The binder, an antibody Fv, covered a mostly helical surface of a bacterial HxlR family transcriptional regulator, where hydrophobic side chains lie among charged ones. All structures and outcomes below were computed predictions and were not tested experimentally.

Target: MSTHEKSGCPINLSLELVGDRWTLLIIRDLVFAGKRHFREFLQSDEGISSRTLAERLQTLQDEGILTRSDDPTHGLKTVYRLTEAGIDLLPVLATLGAWGSKHRKADDKLARIAEELTAGGEAALEQMKTALRAEHIV

Starting binder: VH: QVQLVQSGAEVQKPGASVKVSCKASGYTFTMYVMNWVRQATGQGLEWMGWMLLKADLTGYAQKFQGRVTLTRNTSISTAYMELTSLRSEDTAVYYCATNPFFFFFSIRGFDYWGQGTLVTVSS VL: DIQLTQSPSSLSASVGDSVTITCRASQGIDFFLAWYQQRPGKVPEVLIYAADDLESGVPSRFSGSGSGTDFTLTISSLQPEDVATYYCQKNKFYDTTFGQGTRLEIK

In silico complex, binder last:
Amino acid sequence: MSTHEKSGCPINLSLELVGDRWTLLIIRDLVFAGKRHFREFLQSDEGISSRTLAERLQTLQDEGILTRSDDPTHGLKTVYRLTEAGIDLLPVLATLGAWGSKHRKADDKLARIAEELTAGGEAALEQMKTALRAEHIV
Amino acid sequence: QVQLVQSGAEVQKPGASVKVSCKASGYTFTMYVMNWVRQATGQGLEWMGWMLLKADLTGYAQKFQGRVTLTRNTSISTAYMELTSLRSEDTAVYYCATNPFFFFFSIRGFDYWGQGTLVTVSS
Amino acid sequence: DIQLTQSPSSLSASVGDSVTITCRASQGIDFFLAWYQQRPGKVPEVLIYAADDLESGVPSRFSGSGSGTDFTLTISSLQPEDVATYYCQKNKFYDTTFGQGTRLEIK
Repeated sequence: MSTHEKSGCPINLSLELVGDRWTLLIIRDLVFAGKRHFREFLQSDEGISSRTLAERLQTLQDEGILTRSDDPTHGLKTVYRLTEAGIDLLPVLATLGAWGSKHRKADDKLARIAEELTAGGEAALEQMKTALRAEHIV
Repeated sequence: QVQLVQSGAEVQKPGASVKVSCKASGYTFTMYVMNWVRQATGQGLEWMGWMLLKADLTGYAQKFQGRVTLTRNTSISTAYMELTSLRSEDTAVYYCATNPFFFFFSIRGFDYWGQGTLVTVSS
Repeated sequence: DIQLTQSPSSLSASVGDSVTITCRASQGIDFFLAWYQQRPGKVPEVLIYAADDLESGVPSRFSGSGSGTDFTLTISSLQPEDVATYYCQKNKFYDTTFGQGTRLEIK
């Protein structure tokens, strides 16, 4: 198995995990849309395929960004939850959204929401992380 | 399906305290911000504070800072509002209200309200 | 703190009329404004959110407009069941304020 020569740059290392079309959208759905189940992620407006979603969820589990467990009320459905490393992507999503609202043609209301996510600074983001920990870290 | 059911009416004397409960059903209790709003007879709505039910996070309107305490018991899906040092102008209907959206910065307003709890403060 | 001032404080109109209620914010609040209806003896209900988005199940005769500091609620073709007090609400991150209300009656 050959290894790729890779930059040790932290930006590059991050892109090796989250630099595809879908990964940060899956994290967005976990953080902001309350999605926890495979079929919920499939319903995203961006239209991810079931094959791609399955592959990305597996990679995120393997990399310690997500955990999975069985739904205690439905033994046939898997529940996905963020880890601490996954929750640490919240500031990345907030900043990316604010950048997109400024430099891309975004829906006006969504752009304003994205900008408000960063307006409260580190204290507001830490409150949001506290809420995410309470939900996801069992 | 979402339902918020509040405790019954209360009569209190000036200087006492009151604690109103709000029991939630039909959604995951821990995924919502619970707000408390009061309305004196013939008056408008007055927001009192919020609580994130899954974590120890609260915020209070400045008018009520120091007199209101919001708590919860997640095992029974119930939120509480306690107001101390009661005065006659605290006579009002007290509502719990929430949005079933995932985080407390939802822009959709409060879609689900409890039925209200009348608190009367009189000598 | 941001204040919301509604105008008028009360109004009376006939079935079939079109009425407009305004809400002015003391500082800009972008589109973070909701409108509520409270019928006599009932709990408040959301009509409009995000300044102009109609809540599911609300009749289309209700509409909202505005951004920044000046907002309006319009009720076209008034019906008898529209007798209520109407409130605007700023709803932006942990910071919530209601307007003082506008009482609507049918004459």

H: and L: mark the binder's heavy and light chains, each numbered sequentially, and residues without a prefix belong to the target. Each design was built from and compared with the best so far, called the parent sequence.

## Design 1

L:D30W replaced an aspartate that formed a salt bridge with Arg112 and lay near the like-charged Glu116. The swap yielded a binder predicted to grip the target less firmly than the parent sequence. No reliable pose emerged, so the lost charge and added bulk were only possible causes.

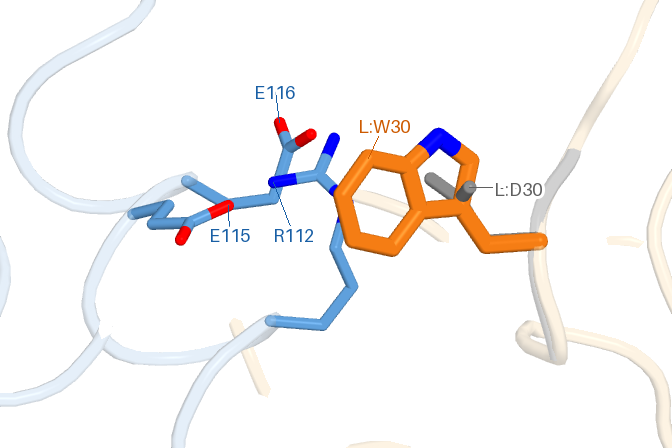
L:D30W overlaid on the parent's pose near Arg112 and Glu116, with the old side chain gray, the new one orange and target residues blue. Here and below, any dashes link polar atoms that lie close in one sampled model; some don't hold up in repeat predictions, and the text doesn't count them.

## Design 2

H:F29D replaced a CDR-H1 phenylalanine that had no stable target contact. It was likely a large improvement and was carried forward. The pose shifted, and H:Asp29 formed a salt bridge with Arg81, despite lying near Asp71 and Glu135. An acid may have suited this polar edge, or the shift itself may have helped.

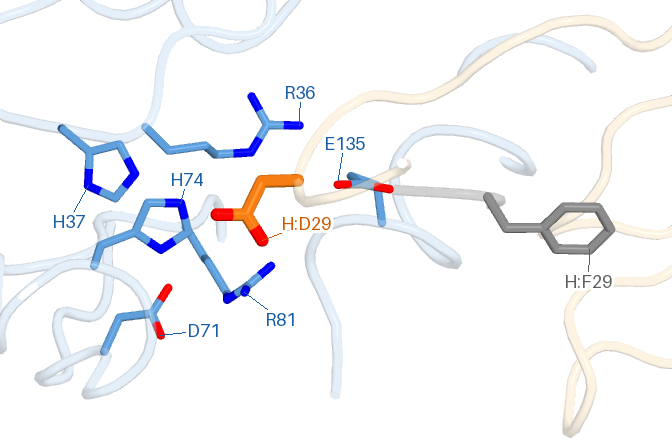
H:F29D near Arg36, Asp71, Arg81 and Glu135, with the old binder overlaid on the new pose.

## Design 3

This design combined H:M31L, H:F103L and L:N91T. H:Met31 had rested against Ala131 and Glu135, and H:Phe103 in CDR-H3 against Phe32 and Leu117, while L:Asn91 made no lasting contact. The predicted effect was weaker binding. H:Leu31 kept the same partners, but H:Leu103 lost Leu117, which H:Phe104 picked up. Leucine may have fitted that hydrophobic patch less well, though no swap was isolated.

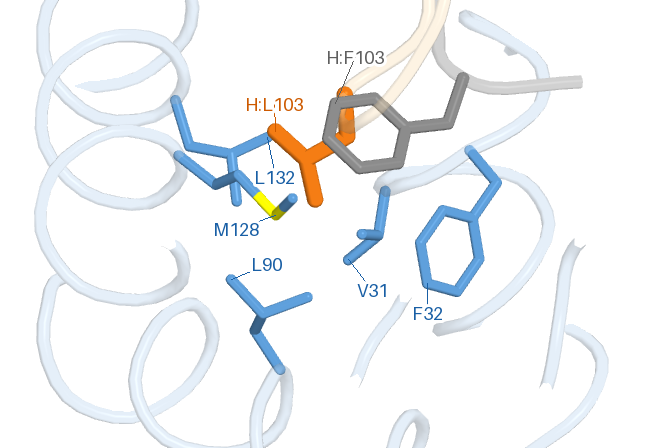
H:F103L near Phe32 and Met128, with the old binder overlaid on the new pose.

## Design 4

H:F102Y and H:F103L changed neighboring CDR-H3 rings, the first touching Phe32, Ala33 and Gly34, the second Phe32 and Leu117. With this pair, predicted binding got much worse. The binder could not be placed with confidence, so contacts offered no explanation.

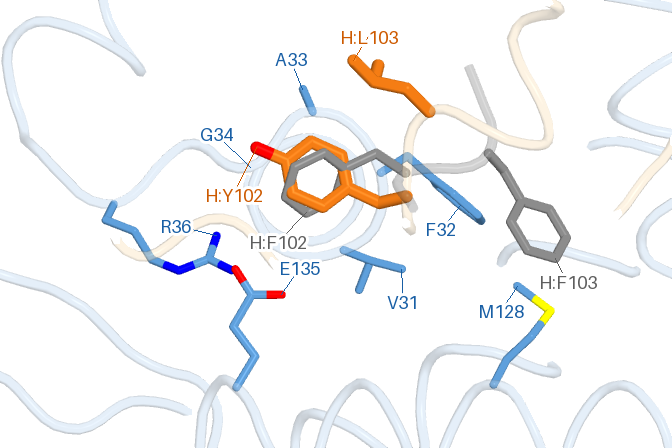
H:F102Y and H:F103L beside Phe32, Ala33 and Gly34.

## Design 5

H:M31L and H:F102Y were joined by L:D30S and L:D53E. H:Met31 had touched Ala131 and Glu135, and H:Phe102 the stretch from Phe32 to Gly34. L:Asp30 by now only grazed Arg112, while L:Asp53 paired with Lys109. The variant was predicted to bind more strongly than the parent sequence, and all four swaps were kept.

H:Tyr102 added contact with Val31 and a hydrogen bond to His136, while the other new residues kept the old partners. H:Phe103 and H:Phe104 gained backbone hydrogen bonds with Phe32, and H:Asp29 lost Arg81. The tyrosine hydroxyl plausibly helped, but credit could not be assigned. The result also pointed to H:F103L as the probable liability in designs 3 and 4.

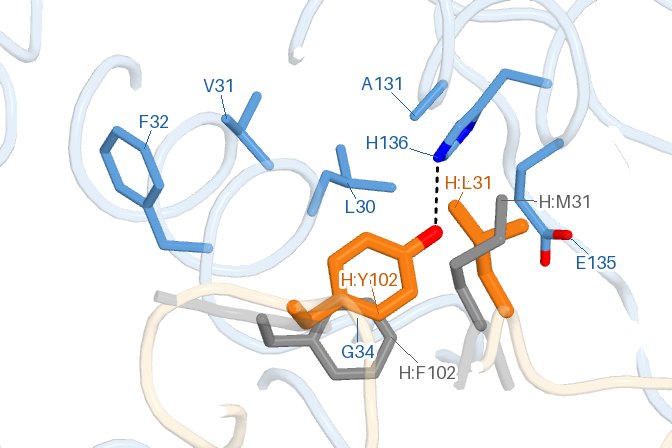
H:F102Y and H:M31L beside Phe32, Ala131, Glu135 and His136.

## Design 6

H:F105A and L:K92G removed a ring lying against Ala33 and a CDR-L3 lysine that formed a salt bridge with Glu116. The binder bearing them was expected to engage the target less tightly than the parent sequence. Neither small residue held a contact, and H:Phe103 lost Phe32 and Met128, although L:Phe93 reached Met128. Lost charge pairing, looser packing or both could have been responsible.

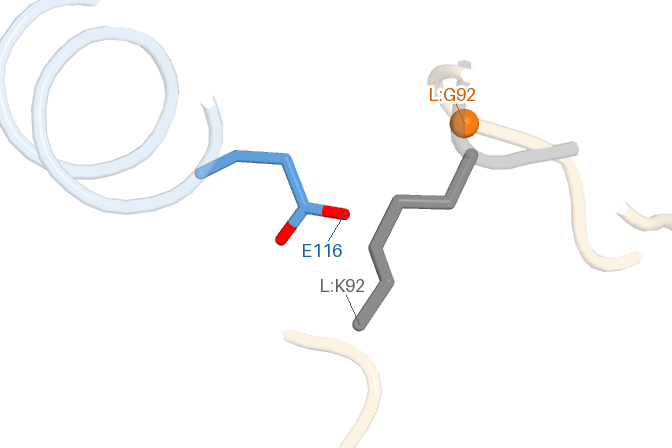
L:K92G opposite Glu116.

## Design 7

H:L57H changed a CDR-H2 leucine resting on Gln127, Thr130 and Ala131, while H:Y102G removed the tyrosine that covered Val31 through Gly34 and bonded to His136. They yielded a binder predicted to grip far less firmly, and no dependable pose was found. Glycine offers no ring and makes loops more flexible, a plausible cause, but the histidine may also have contributed.

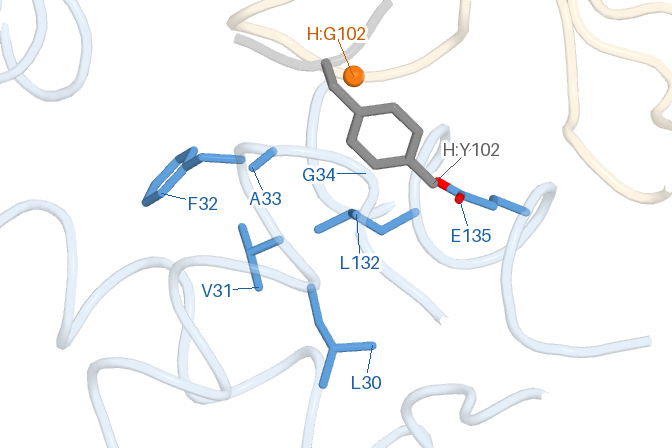
H:Y102G beside Val31, Phe32, Ala33 and Gly34.

## Design 8

H:Y102N replaced the same tyrosine, and L:A50Q an alanine with a backbone hydrogen bond to Lys109. The pair was likely a large setback. H:Asn102 touched only Phe32 and Ala33, whereas L:Gln50 kept the bond and added packing against Lys109. A small polar side chain probably could not stand in for the ring's broad surface.

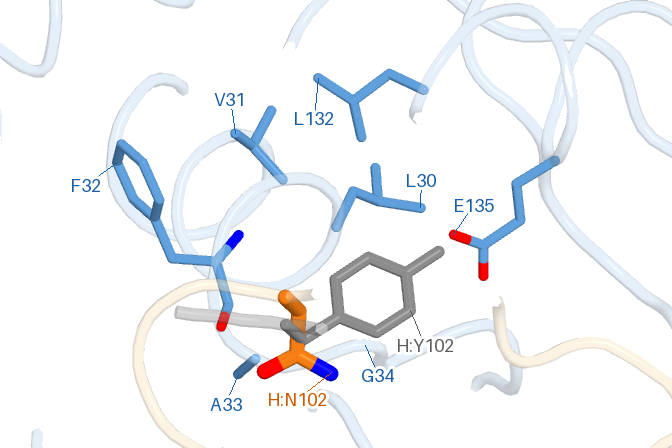
H:Y102N beside Val31, Phe32, Ala33 and Gly34.

## Design 9

H:T30G changed a threonine with no stable contact. H:F103P replaced a residue that touched Phe32, Ile113, Glu116, Leu117 and Met128 and shared a backbone hydrogen bond with Phe32. The predicted effect was stronger binding, and both swaps entered the parent sequence.

H:Pro103 lost that bond but still lay against Phe32, Leu117 and Met128, and H:Gly30 brushed Arg36 and Glu135. H:Tyr102 gained a hydrogen bond to Glu135 as H:Lys54 lost its salt bridge there. Proline may have stiffened the loop in a useful shape, though its effect was not separated from the glycine's.

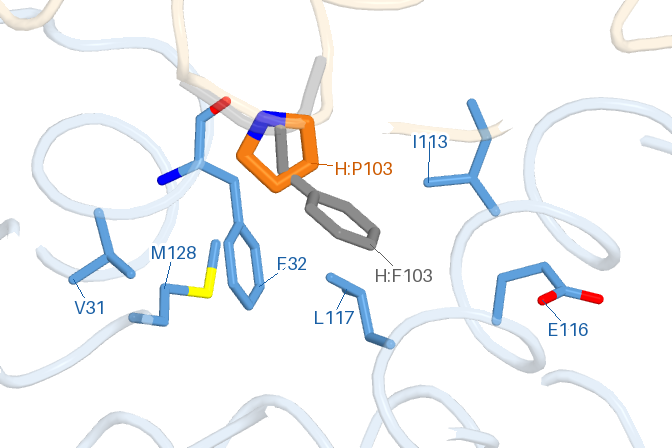
H:F103P among Phe32, Leu117 and Met128.

## Design 10

H:L31F, H:F101L and H:I107N came together. H:Leu31 had touched Ala131, Leu132 and Glu135, H:Phe101 had touched Met128 and Ala131, and H:Ile107 had grazed Ile113. Here, modelled binding got much worse. H:Phe31 lay on Ala134 and Glu135, H:Leu101 scarcely reached Ala131, and H:Asn107 held no contact. H:Pro103 also lost Phe32 and Leu117, suggesting that the redistributed bulk unsettled the hydrophobic fit.

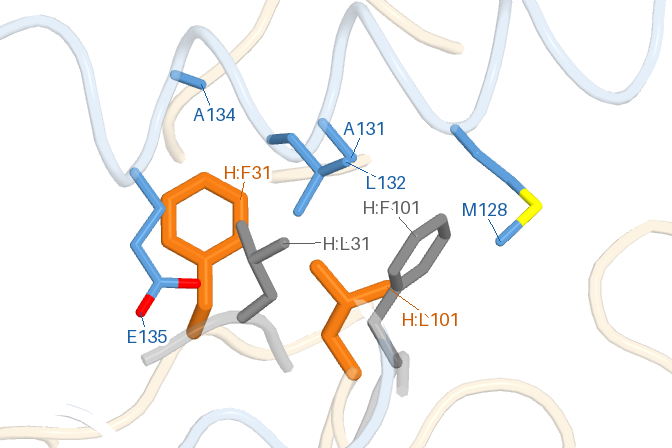
H:L31F and H:F101L beside Met128, Ala131 and Glu135.

## Design 11

H:P103L replaced the proline on Phe32, Leu117 and Met128, and H:I107G the isoleucine grazing Ile113. The variant was predicted to bind far less strongly than the parent sequence. Neither new residue stayed in contact, and H:Tyr102 lost its packing with Phe32 and its bond to Glu135. H:Phe105 took up Leu117 and Met128, suggesting a rearranged loop.

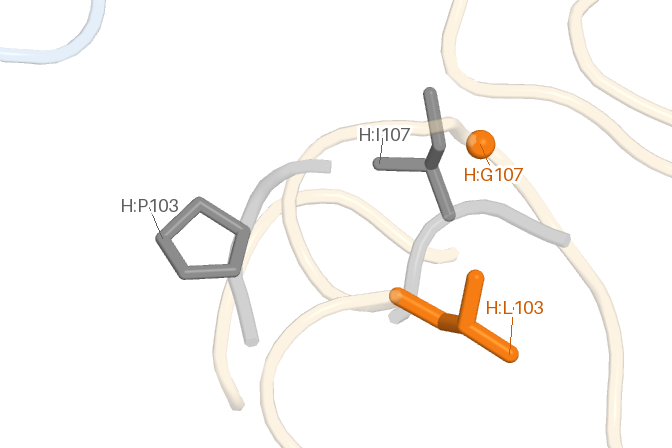
H:P103L and H:I107G, with the old binder overlaid on the new pose and no target residue close enough to draw.

## Design 12

This design combined H:M34I, H:F101W and H:I107G. H:Met34 had no stable contact, H:Phe101 lay against Met128 and Ala131, and H:Ile107 brushed Ile113. The binder bearing these swaps was expected to engage the target more tightly, and all three were kept. H:Trp101 retained both partners and added Leu132, while H:Ile34 and H:Gly107 held no contact. The larger ring plausibly covered more of the hydrophobic helix face, though it was not tested alone.

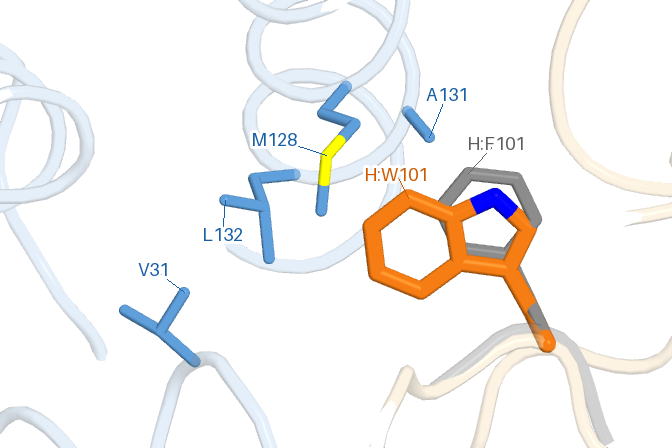
H:F101W beside Met128, Ala131 and Leu132.

## Design 13

H:P103L alone replaced the proline touching Phe32, Leu117 and Met128. It yielded a binder predicted to grip far less firmly than the parent sequence. H:Leu103 again held no contact, and H:Tyr102 lost a hydrogen bond to Arg36. Since leucine had fared poorly in place of both phenylalanine and proline, shape probably mattered here beyond hydrophobicity.

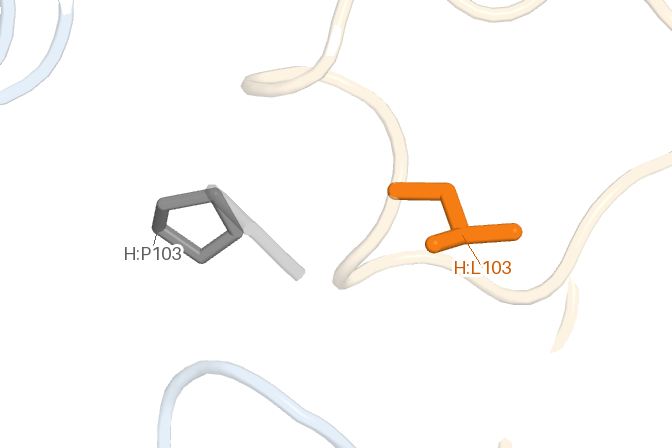
H:P103L, with the old binder overlaid on the new pose and no target residue within drawing range.

## Design 14

H:V33S changed a CDR-H1 valine with no lasting target contact. It was likely a large setback. The serine made no contact either, but H:Trp101 lost Leu132, H:Tyr102 its bond to Arg36, and L:Lys92 its packing against Glu116. Direct contacts did not explain this; the valine may have supported the binding loops from within.

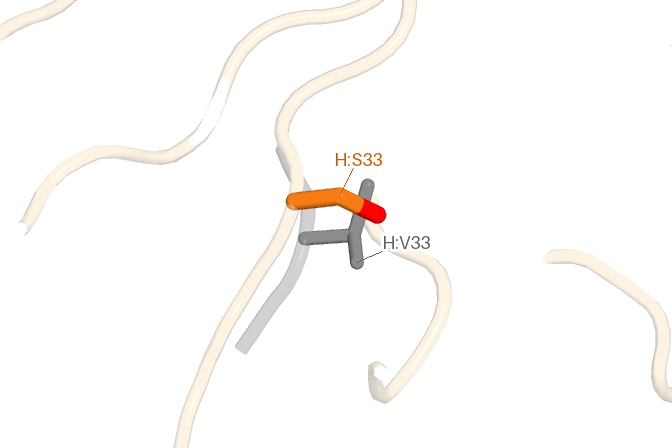
H:V33S, with no target residue near enough to show.

## Design 15

H:S106I replaced a CDR-H3 serine that had no stable contact. The computed effect was that binding got neither stronger nor weaker, and the swap was not kept. H:Ile106 skimmed Ile113 and Glu116, while L:Phe32 lost Ile113 and L:Phe93 lost Glu116 and Leu117. The changes may have cancelled out.

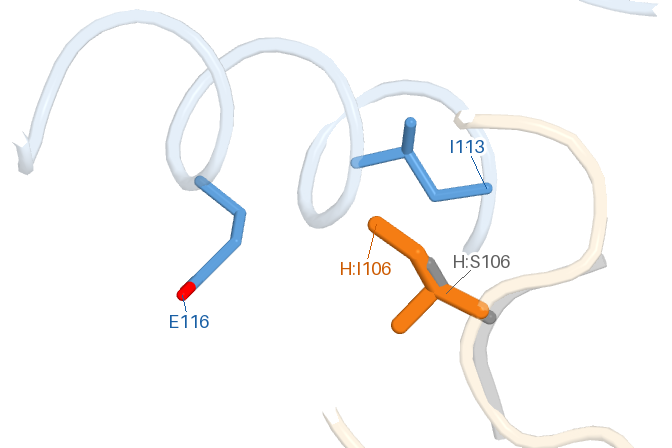
H:S106I beside Ile113 and Glu116.

## The final design

Design 12 was the best overall, with a confidently modelled interface and far better predicted binding than the start. It carried H:F29D, H:T30G, H:M31L, H:M34I, H:F101W, H:F102Y, H:F103P, H:I107G, L:D30S and L:D53E.

Final binder: VH: QVQLVQSGAEVQKPGASVKVSCKASGYTDGLYVINWVRQATGQGLEWMGWMLLKADLTGYAQKFQGRVTLTRNTSISTAYMELTSLRSEDTAVYYCATNPWYPFFSGRGFDYWGQGTLVTVSS VL: DIQLTQSPSSLSASVGDSVTITCRASQGISFFLAWYQQRPGKVPEVLIYAADELESGVPSRFSGSGSGTDFTLTISSLQPEDVATYYCQKNKFYDTTFGQGTRLEIK

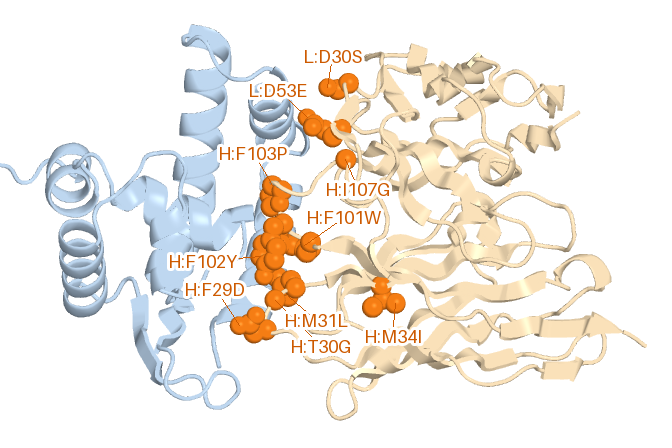
The final complex, with the target pale blue, the binder pale orange and side chains that differ from the start as orange spheres.

The predictions favored an aromatic CDR-H3 over the target's hydrophobic residues. H:Trp101 covered Met128, Ala131 and Leu132, and H:Tyr102 laid its ring along Phe32 to Gly34 while hydrogen bonding to Arg36 and Glu135. The compact H:Pro103 met Phe32, Leu117 and Met128, H:Phe104 added packing and a backbone bond to Phe32, and H:Phe105 touched Ala33. The aliphatic H:Leu31 and H:Leu57 lined the helix around Ala131, while light-chain phenylalanines covered Ile113, Glu116 and Leu117.

Around this center, the predictions favored complementary charges: H:Asp29 with Arg36, its final partner, L:Asp52 and L:Glu53 with Lys109, and L:Lys92 with Glu116. They disfavored leucine at H:103, serine at H:33 and tryptophan at L:30, each tested alone. Combined swaps also argued, less directly, against shrinking the rings at H:101, H:102 or H:105, or removing the lysine at L:92.